Mutating a minibinder against a family I36 peptidase inhibitor

The target is a Streptomycetaceae protein of peptidase inhibitor family I36, or possibly one domain of it.

Target sequence: MKSVRHRTVSLLLTAAFGAGIPLVTAPDALAASGDCASTDVCLFDNENYTGFMFARDAYWDQQVATWNLSVAGFNDRMSSWINNGPHDARWFWGANATGGSECMNSSSRNSYVGWYDNDEASSIQVYTDAGAC

Starting binder: MYEVFLEFLEKFDLEEYAKELFKFLEKAETLEDIYLIFKFGINNYTKDPELKRKALEELETFVKEKSKEFEEYLKKKKQ

Computed backbone of the complex, before any changes:
């Protein structure tokens, strides 16, 4: 059992949703789909676009670039992704754009990458247009 | 601790997470790595939505304007 939950990270005792108290959208959910900026490719460590978010701006250098997710300790953590940016992207099982991969088309999202691909992503590429993959 | 990193963290209310972010910065190899680490920190740790948005808007400019300082840091840690 995961006993690290003895912290009262959030109280799920929201007794009255109808009183304007938000459902237990607990603060321990650090990111959500609304946090993915309109120019970004965003990877989330939980399904349905929640948990920690690693994001890459599509406009940083305007050229194809590869980033290893380990730079922020995010390798092997991705479960879902959103590409809000104007360009296609791709995530890869291995570092340095190696191994199995999946296209992340511009203006698309994936709420769960699947059992075999879950927690596998180690790098991403962001391309220079919306038709690259 | 370099003063330019601390300046950024104070401006965007990230001081509480400085230890974690500096741990990532120890592994950074490029200017883009530093940019992505700061972006990760803002997205996940800056709680005020307005401050988060402002920080993300200013981040690219900040990193490019301080690029000499960041590149000196990267050189020193490579030894």
């Amino acid at each position: 059992m995961k006993s690290v939950r003895h912290r009262t990270v959030s109280l799920l005792l929201t007794a009255a949703f109808g009183a304007g108290i938000p459902l237990v959208t607990a603060p321990d959910a650090l990111a959500a789909s609304g946090d993915c900026a309109s120019t970004d490719v965003c990877l989330f460590d939980n399904e349905n676009y929640t948990g920690f978010m690693f994001a890459r701006d599509a406009y940083w250098d305007q050229q194809v670039a590869t980033w290893n997710l380990s730079v922020a300790g995010f390798n092997d953590r991705m479960s879902s992704w959103i590409n809000n940016g104007p360009h296609d992207a791709r995530w890869f099982w291995g570092a340095n754009a190696t191994g199995g991969s999946e296209c992340m088309n511009s203006s698309s999202r994936n709420s769960y990458v699947g059992w075999y691909d879950n927690d596998e992503a180690s790098s991403i590429q962001v391309y220079t247009d919306a038709g690259a993959c | 601790m370099y003063e330019v990193f601390l300046e950024f963290l104070e401006k965007f209310d990230l001081e509480e997470y400085a230890k974690e972010l500096f741990k990532f910065l120890e592994k950074a190899e490029t200017l883009e790595d530093i940019y992505l680490i700061f972006k990760f920190g803002i997205n996940n740790y800056t709680k005020d939505p307005e401050l988060k948005r402002k920080a993300l808007e200013e981040l690219e400019t900040f990193v490019k304007e301080k690029s000499k300082e960041f590149e000196e840091y990267l050189k020193k840690k490579k030894q």

All structures here are computed rather than measured, so every effect on binding is a prediction.

What happens when the first trial makes E32→K + D33→P + Y45→T + K64→I in the starting binder?

The variant is far less likely to bind, by the model, so the starting binder remains the working design. Originally, binder E32 lies against target W60 and W67, while binder D33, Y45 and K64 meet target V71, F52 and W60, respectively. The variant cannot be placed reliably on the target. Proline may disturb helix 3, the binder's main contact helix, but no mutation is tested separately.

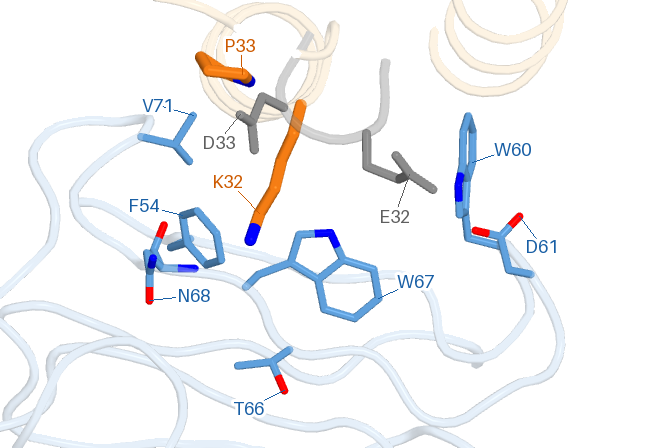
E32→K and D33→P are overlaid on the earlier pose near target W60, D61, W67 and V71, with old side chains gray, new ones orange and target residues blue. Throughout, dashed lines are the polar contacts of just the one model drawn; the discussion ignores those that don't recur across predictions.

How does the binder respond to D13→G + F22→Y + F24→N + E60→Q?

Expected affinity is about the same, and the mutations are not kept. Binder positions 13 and 22 make no lasting target contact in either form. On helix 2, position 24 moves from target A72 and G73 to V71 and A72, while binder Q60 still meets target W60. Elsewhere, binder E32 gains a hydrogen bond to target W67 and binder K52 a salt bridge to target D35, but binder K64 leaves target W60. Gains and losses may balance.

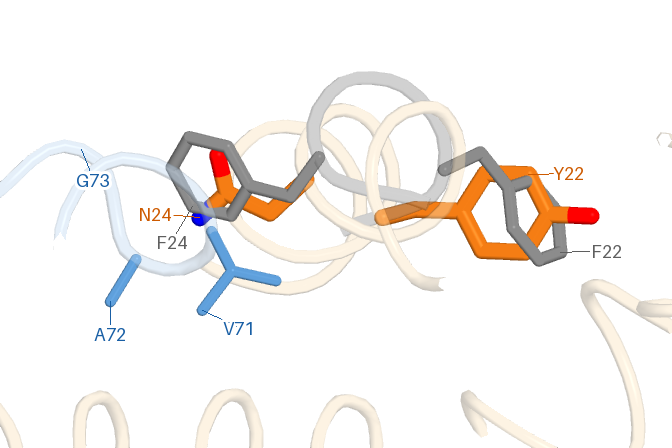
F24→N and F22→Y are shown with target V71, A72 and G73.

What comes of E32→Y + L36→V + K39→Y + N43→W, all along helix 3?

This combination is expected to reduce affinity greatly and is dropped. In the working design, L36 rests against target R56 and W67, K39 forms a salt bridge with target D40, and N43 touches target M53. The variant has no dependable bound structure. Removing the lysine's charge while adding three aromatic rings to one face of the helix may spoil the fit.

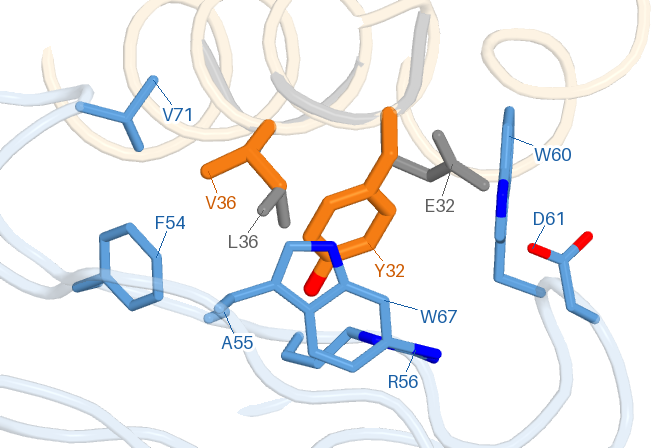
E32→Y and L36→V are overlaid on the earlier pose beside target R56, W60, W67 and V71.

How does F24→V + K39→V + N43→F + N44→F fare?

By the model, binding becomes much less likely, and the working design stays. Valine cannot reproduce binder K39's salt bridge to target D40. Likewise, a phenylalanine side chain cannot make the hydrogen bond that binder N44, lying beside target F52, offers to the backbone of target M53. Either loss could matter, but no trustworthy complex emerges to tell them apart.

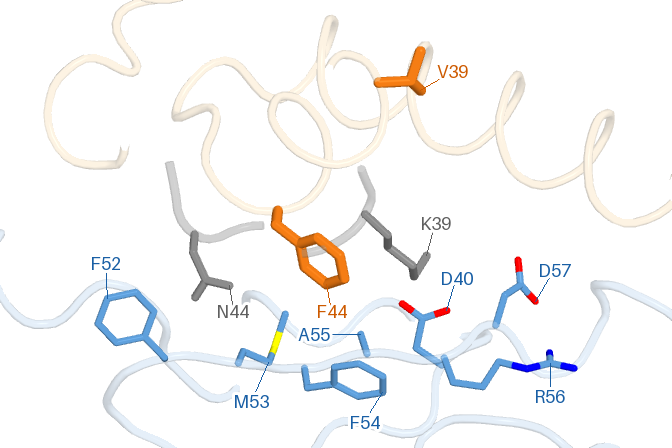
K39→V and N44→F are overlaid on the earlier pose near target D40, F52, M53 and A55.

What does N43→A do by itself?

It is expected to reduce affinity sharply and is not retained. The binder's asparagine sits against target M53, and with alanine the model no longer settles on a binding arrangement. A lone methyl group is probably too short to cover the methionine, which suggests that this modest contact matters.

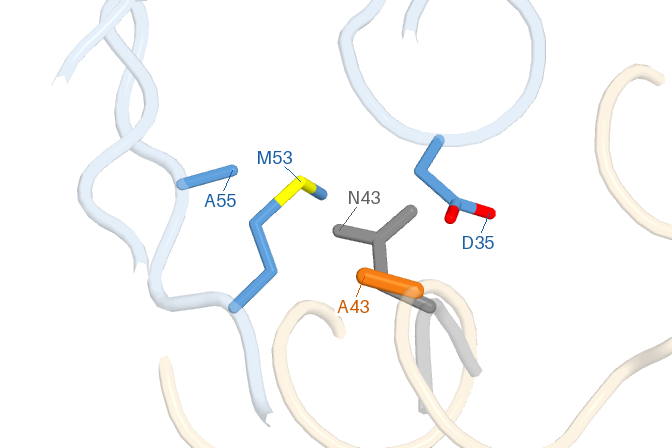
N43→A is shown with target D35, M53 and A55.

What is the effect of K47→P, in the loop after helix 3?

The binder is more likely to bind, by the model, and P47 enters the working design. Neither lysine nor proline makes a persistent target contact here, so contacts do not explain the gain. Proline restricts backbone motion and might steady the loop next to the binding helix.

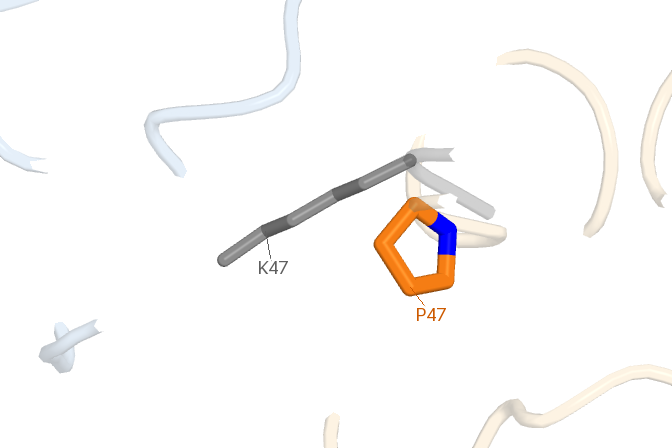
K47→P is shown with the old binder overlaid on the new pose and no target residue near enough to draw.

With P47 in place, what follows from F24→P + E32→L + L36→I + F40→L?

Expected affinity falls steeply, and the set is discarded. In the working design, E32 makes a salt bridge with target R56 and a hydrogen bond to target W67, neither of which a leucine side chain can supply. Binder F40 nestles among target F52, M53, F54, A72 and F74, a patch leucine may fill poorly. Proline could also bend helix 2. With no reliable placement for the variant, the cause remains open.

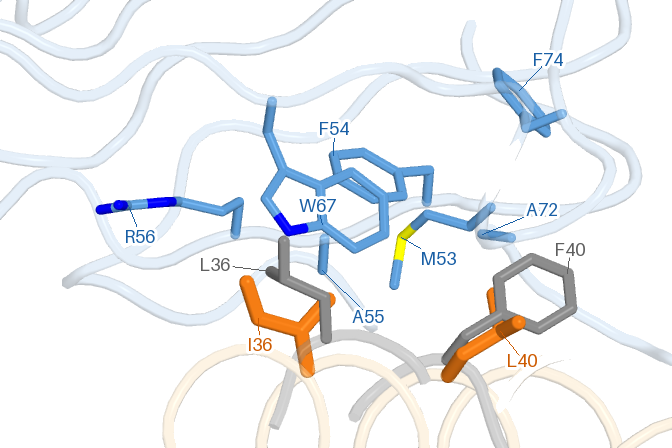
F40→L and L36→I appear with target M53, F54, W67, A72 and F74.

What does the model make of E16→I + L36→W + N43→Y + N44→W?

It finds this variant far less likely to bind, so nothing is carried forward. Binder E16 has no regular target partner, but binder L36 fits among target F54, R56, W67 and V71, where tryptophan may be too bulky. The rings at binder positions 43 and 44 also replace both asparagines that meet target M53. Crowding is only an inference, since the bound arrangement is uncertain.

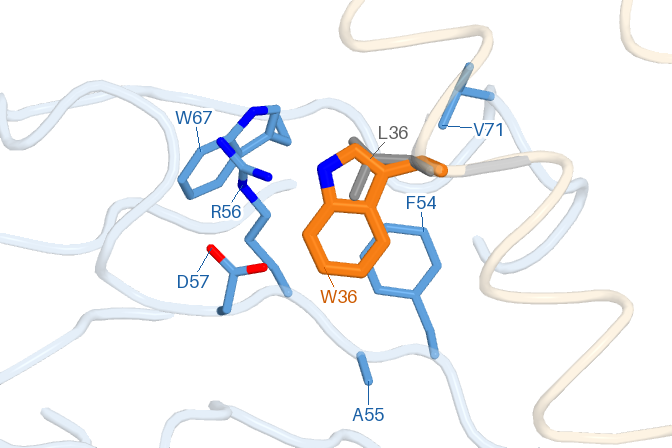
L36→W is overlaid on the earlier pose among target F54, R56, W67 and V71.

Does the loop mutation T46→V change anything?

It is expected to reduce affinity, and threonine stays. Binder T46 has no sustained contact with the target, and valine only grazes target L30, which does little to explain the decline. The side chains are similar in size, so the loop may benefit from threonine's hydroxyl group.

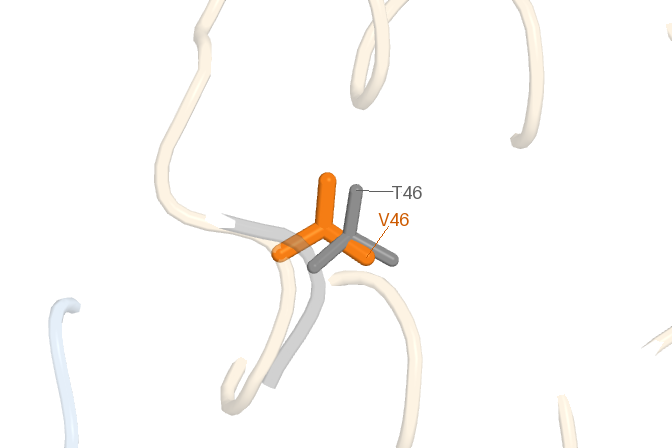
T46→V is shown with no target residue close enough to include.

Where does F24→N + L36→A + K39→Y + N43→Q lead?

The resulting binder is much less likely to bind, by the model, and is set aside. No convincing complex is found. Alanine removes most of the binder side chain that reaches target F54, W67 and V71, and tyrosine removes the charge that pairs with target D40 and D57 in the working design. Both are plausible causes, though the trial isolates neither.

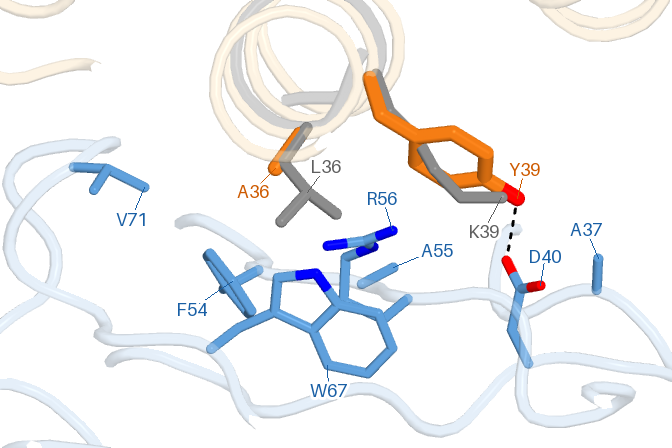
K39→Y and L36→A appear with target D40, F54, R56, W67 and V71.

What happens with F40→A alone?

This mutation is expected to reduce affinity greatly, so F40 remains. Where the binder's ring contacts target F52, M53, F54, A72 and F74, alanine reaches only F52, and the binder shifts on the target. The phenylalanine appears to be an anchor, both covering a hydrophobic, largely aromatic patch and setting the position of helix 3.

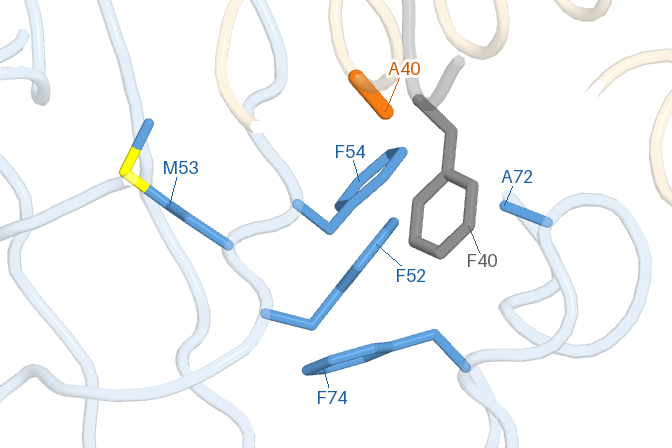
F40→A is shown among target F52, M53, F54, A72 and F74.

How does V4→I + F24→S + L36→M + K39→Y compare with the working design?

It is far less likely to bind, by the model, and is not adopted. Binder position 4 stays out of the interface, while S24 forms a hydrogen bond to the backbone of target V71. Binder M36 keeps target F54, W67 and V71 but loses R56, and binder E32 no longer rests against target W67. Binder Y39 trades the lysine's salt bridges for a hydrogen bond to target D40. The new hydrogen bonds apparently do not make up for the losses.

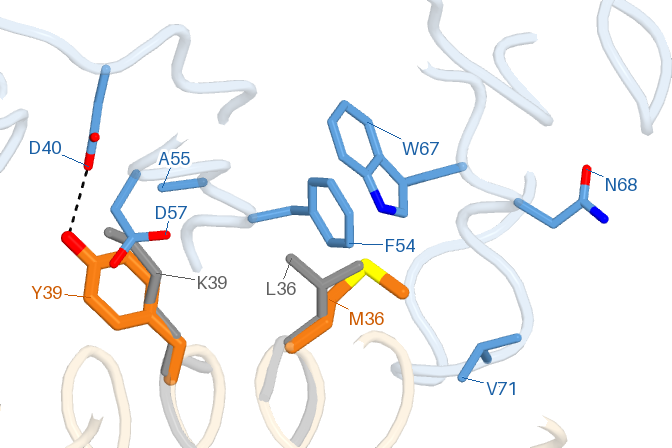
L36→M and K39→Y appear with target D40, F54, D57, W67 and V71.

And what does K39→Y do on its own?

It is expected to reduce affinity by a wide margin, and lysine is kept. Tyrosine preserves the contact with target A55 and makes a hydrogen bond to target D40, but the salt bridges to target D40 and D57 disappear. This acidic spot seems to favor a positive charge over a neutral donor. The mutation could account for much of the decline in the earlier combinations containing it.

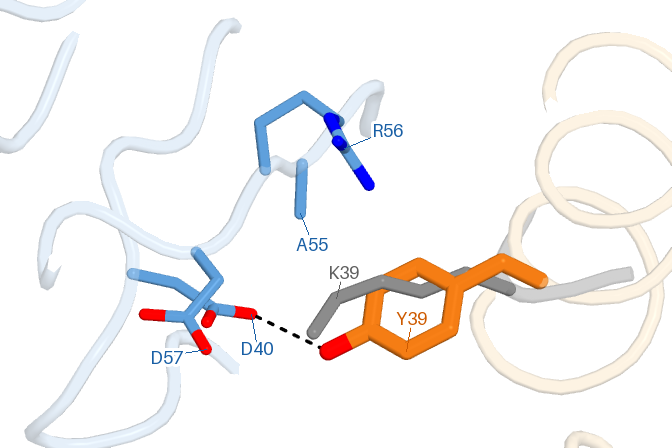
K39→Y is shown beside target D40, A55, R56 and D57.

What is the result of D33→W, near the start of helix 3?

By the model, the variant is much less likely to bind, and it is passed over. Binder D33 lies against target V71, whereas the tryptophan variant has no well-defined position on the target. A hydrophobic ring might seem a natural partner for valine, but there may be too little room, or the aspartate may help stabilize the helix's first turn.

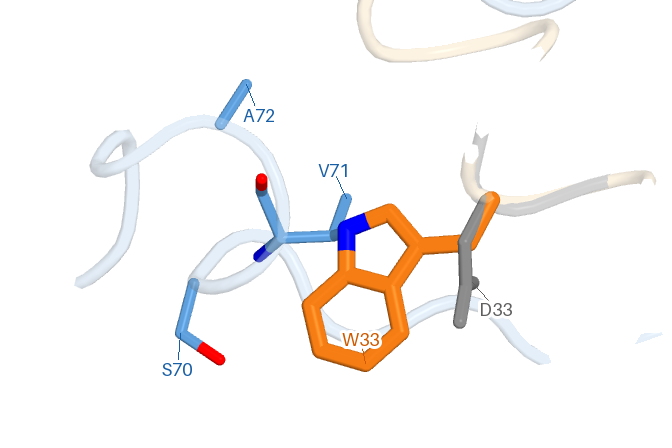
D33→W is overlaid on the earlier pose next to target S70, V71 and A72.

How does E16→L + E32→Q + F40→S + E60→F turn out?

A large reduction in affinity is expected, leaving the working design unchanged. Binder position 16 still has no steady partner, and binder F60 meets target W60 as the glutamate does. Binder Q32 stays against target W60 and W67 and replaces a like-charge encounter with target D61 by a hydrogen bond, but loses its salt bridge to target R56 and hydrogen bond to W67. Binder S40 only brushes target F52, M53 and A72. Given the result of F40→A, losing the ring is the likeliest cause.

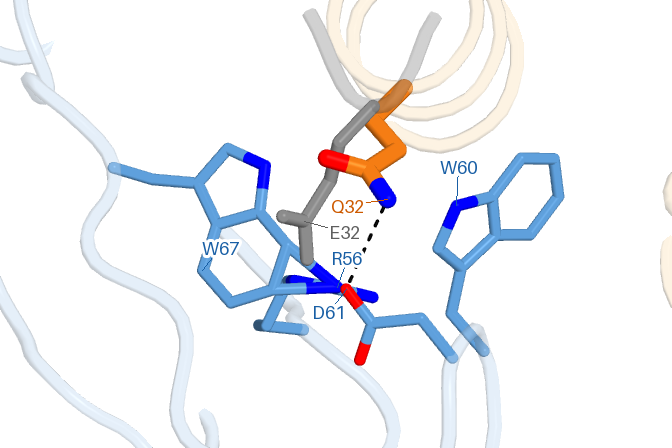
E32→Q is shown with target R56, W60, D61 and W67.

What difference does E60→D make, on helix 4?

It leaves the binder less likely to bind, by the model, so glutamate stays. Binder E60 reaches target W60, but aspartate, with the same charge and one carbon fewer, loses that contact. Reach seems to be the issue, since glutamine and phenylalanine at this position both maintain the contact.

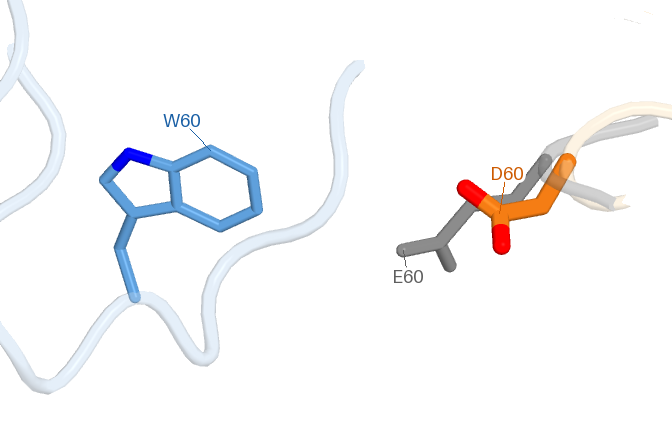
Binder E60→D is shown beside target W60.

What does the trial of F24→N + L36→D + K39→Y + E60→Q show?

These mutations are expected to reduce affinity severely, and none is kept. The model cannot dock the variant with any certainty. K39→Y is already costly alone, and aspartate at binder position 36 would bring a charge into the mostly hydrophobic surroundings of target F54, W67 and V71, albeit near R56. The other two mutations are weaker suspects, having appeared in a neutral combination.

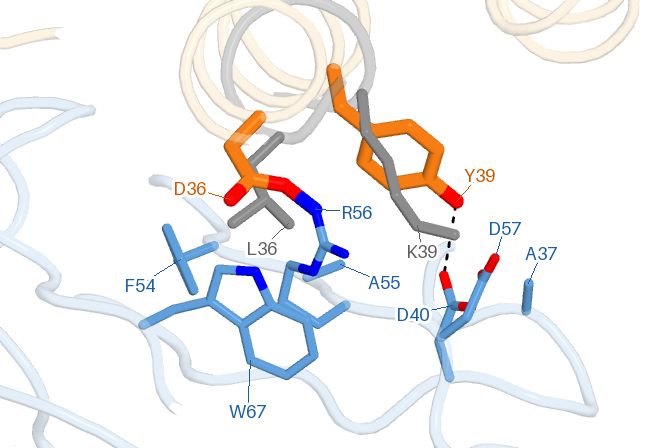
L36→D and K39→Y appear with target D40, F54, R56, D57 and W67.

What comes of M1→D + F24→H + L36→I + N43→L?

The combination is expected to enhance affinity, and all four mutations join P47 in the working design. Binder position 1 has no lasting target contact before or after. Binder H24 stays against target A72 and adds a hydrogen bond to its backbone, while giving up G73. Binder I36 keeps leucine's partners, target F54, R56, W67 and V71, and binder L43 still meets target M53. Binder K39 loses its contact with target A55.

Histidine offers a ring with hydrogen-bonding ability, and leucine offers methionine a nonpolar partner of about asparagine's size. Either may help, but no single mutation can be credited. L36→I also occurs in an earlier, unfavorable set, a reminder that a group's outcome is no verdict on each member.

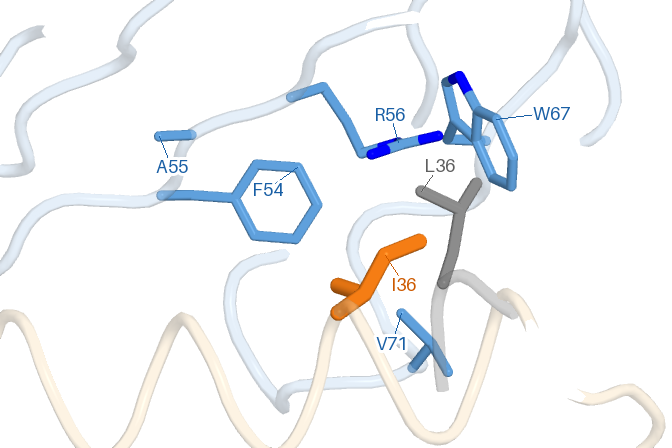
L36→I is shown among target F54, A55, R56, W67 and V71.

What does G41→Y do within helix 3?

The variant is less likely to bind, by the model, and glycine is retained. Neither residue makes a steady target contact, but binder H24 loses its hydrogen bond to the backbone of target A72. The added bulk may act indirectly, by nudging the binder's helices out of alignment.

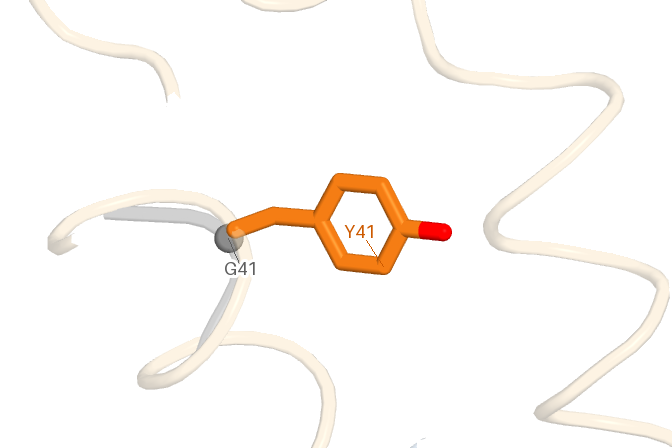
G41→Y is shown with no target residue within drawing range.

Which design comes out best overall?

It carries M1→D + F24→H + L36→I + N43→L + K47→P and is, by the model, far more likely to bind than the starting binder.

Final binder: DYEVFLEFLEKFDLEEYAKELFKHLEKAETLEDIYIIFKFGILNYTPDPELKRKALEELETFVKEKSKEFEEYLKKKKQ

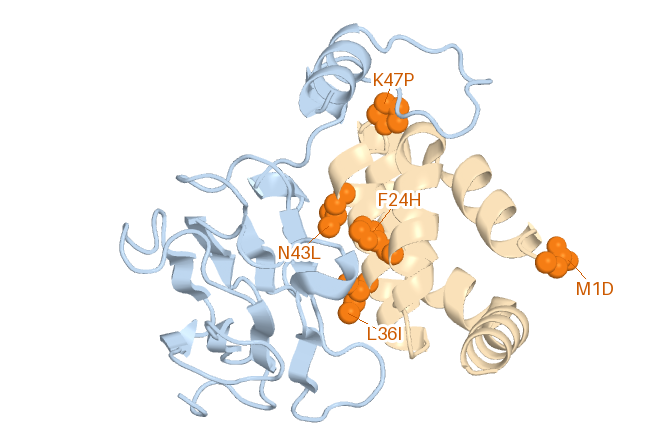
The whole final complex shows the target in pale blue and the binder in pale orange, with side chains that differ from the start as orange spheres.

What does this target want from a binder?

The predictions favor a helix with a hydrophobic center and well-placed polar partners. Single mutations argue for a large aromatic at binder position 40, against target F52, M53, F54, A72 and F74, and a positive charge at 39, facing target D40. Medium-sized side chains suit binder position 36 (isoleucine or leucine, by target F54, W67 and V71) and position 43 (leucine or asparagine, on target M53).

Around this center, the favored design pairs binder E32 with target R56 and binder K52 with target D35. Binder H24 and N44 make hydrogen bonds to the target backbone at A72 and M53. Binder Y35 covers target W60, binder Y45 meets target F52, and binder D33 and I37 lie against target V71. Away from direct contact, the predictions favor P47, T46 and G41 in the binder.

They disfavor alanine at binder position 40 or 43, tyrosine at 39, tryptophan at 33 and a shortened side chain at 60. Adding several bulky rings to the contact face or putting proline in the helices also looks unfavorable, though that evidence comes only from combined mutations.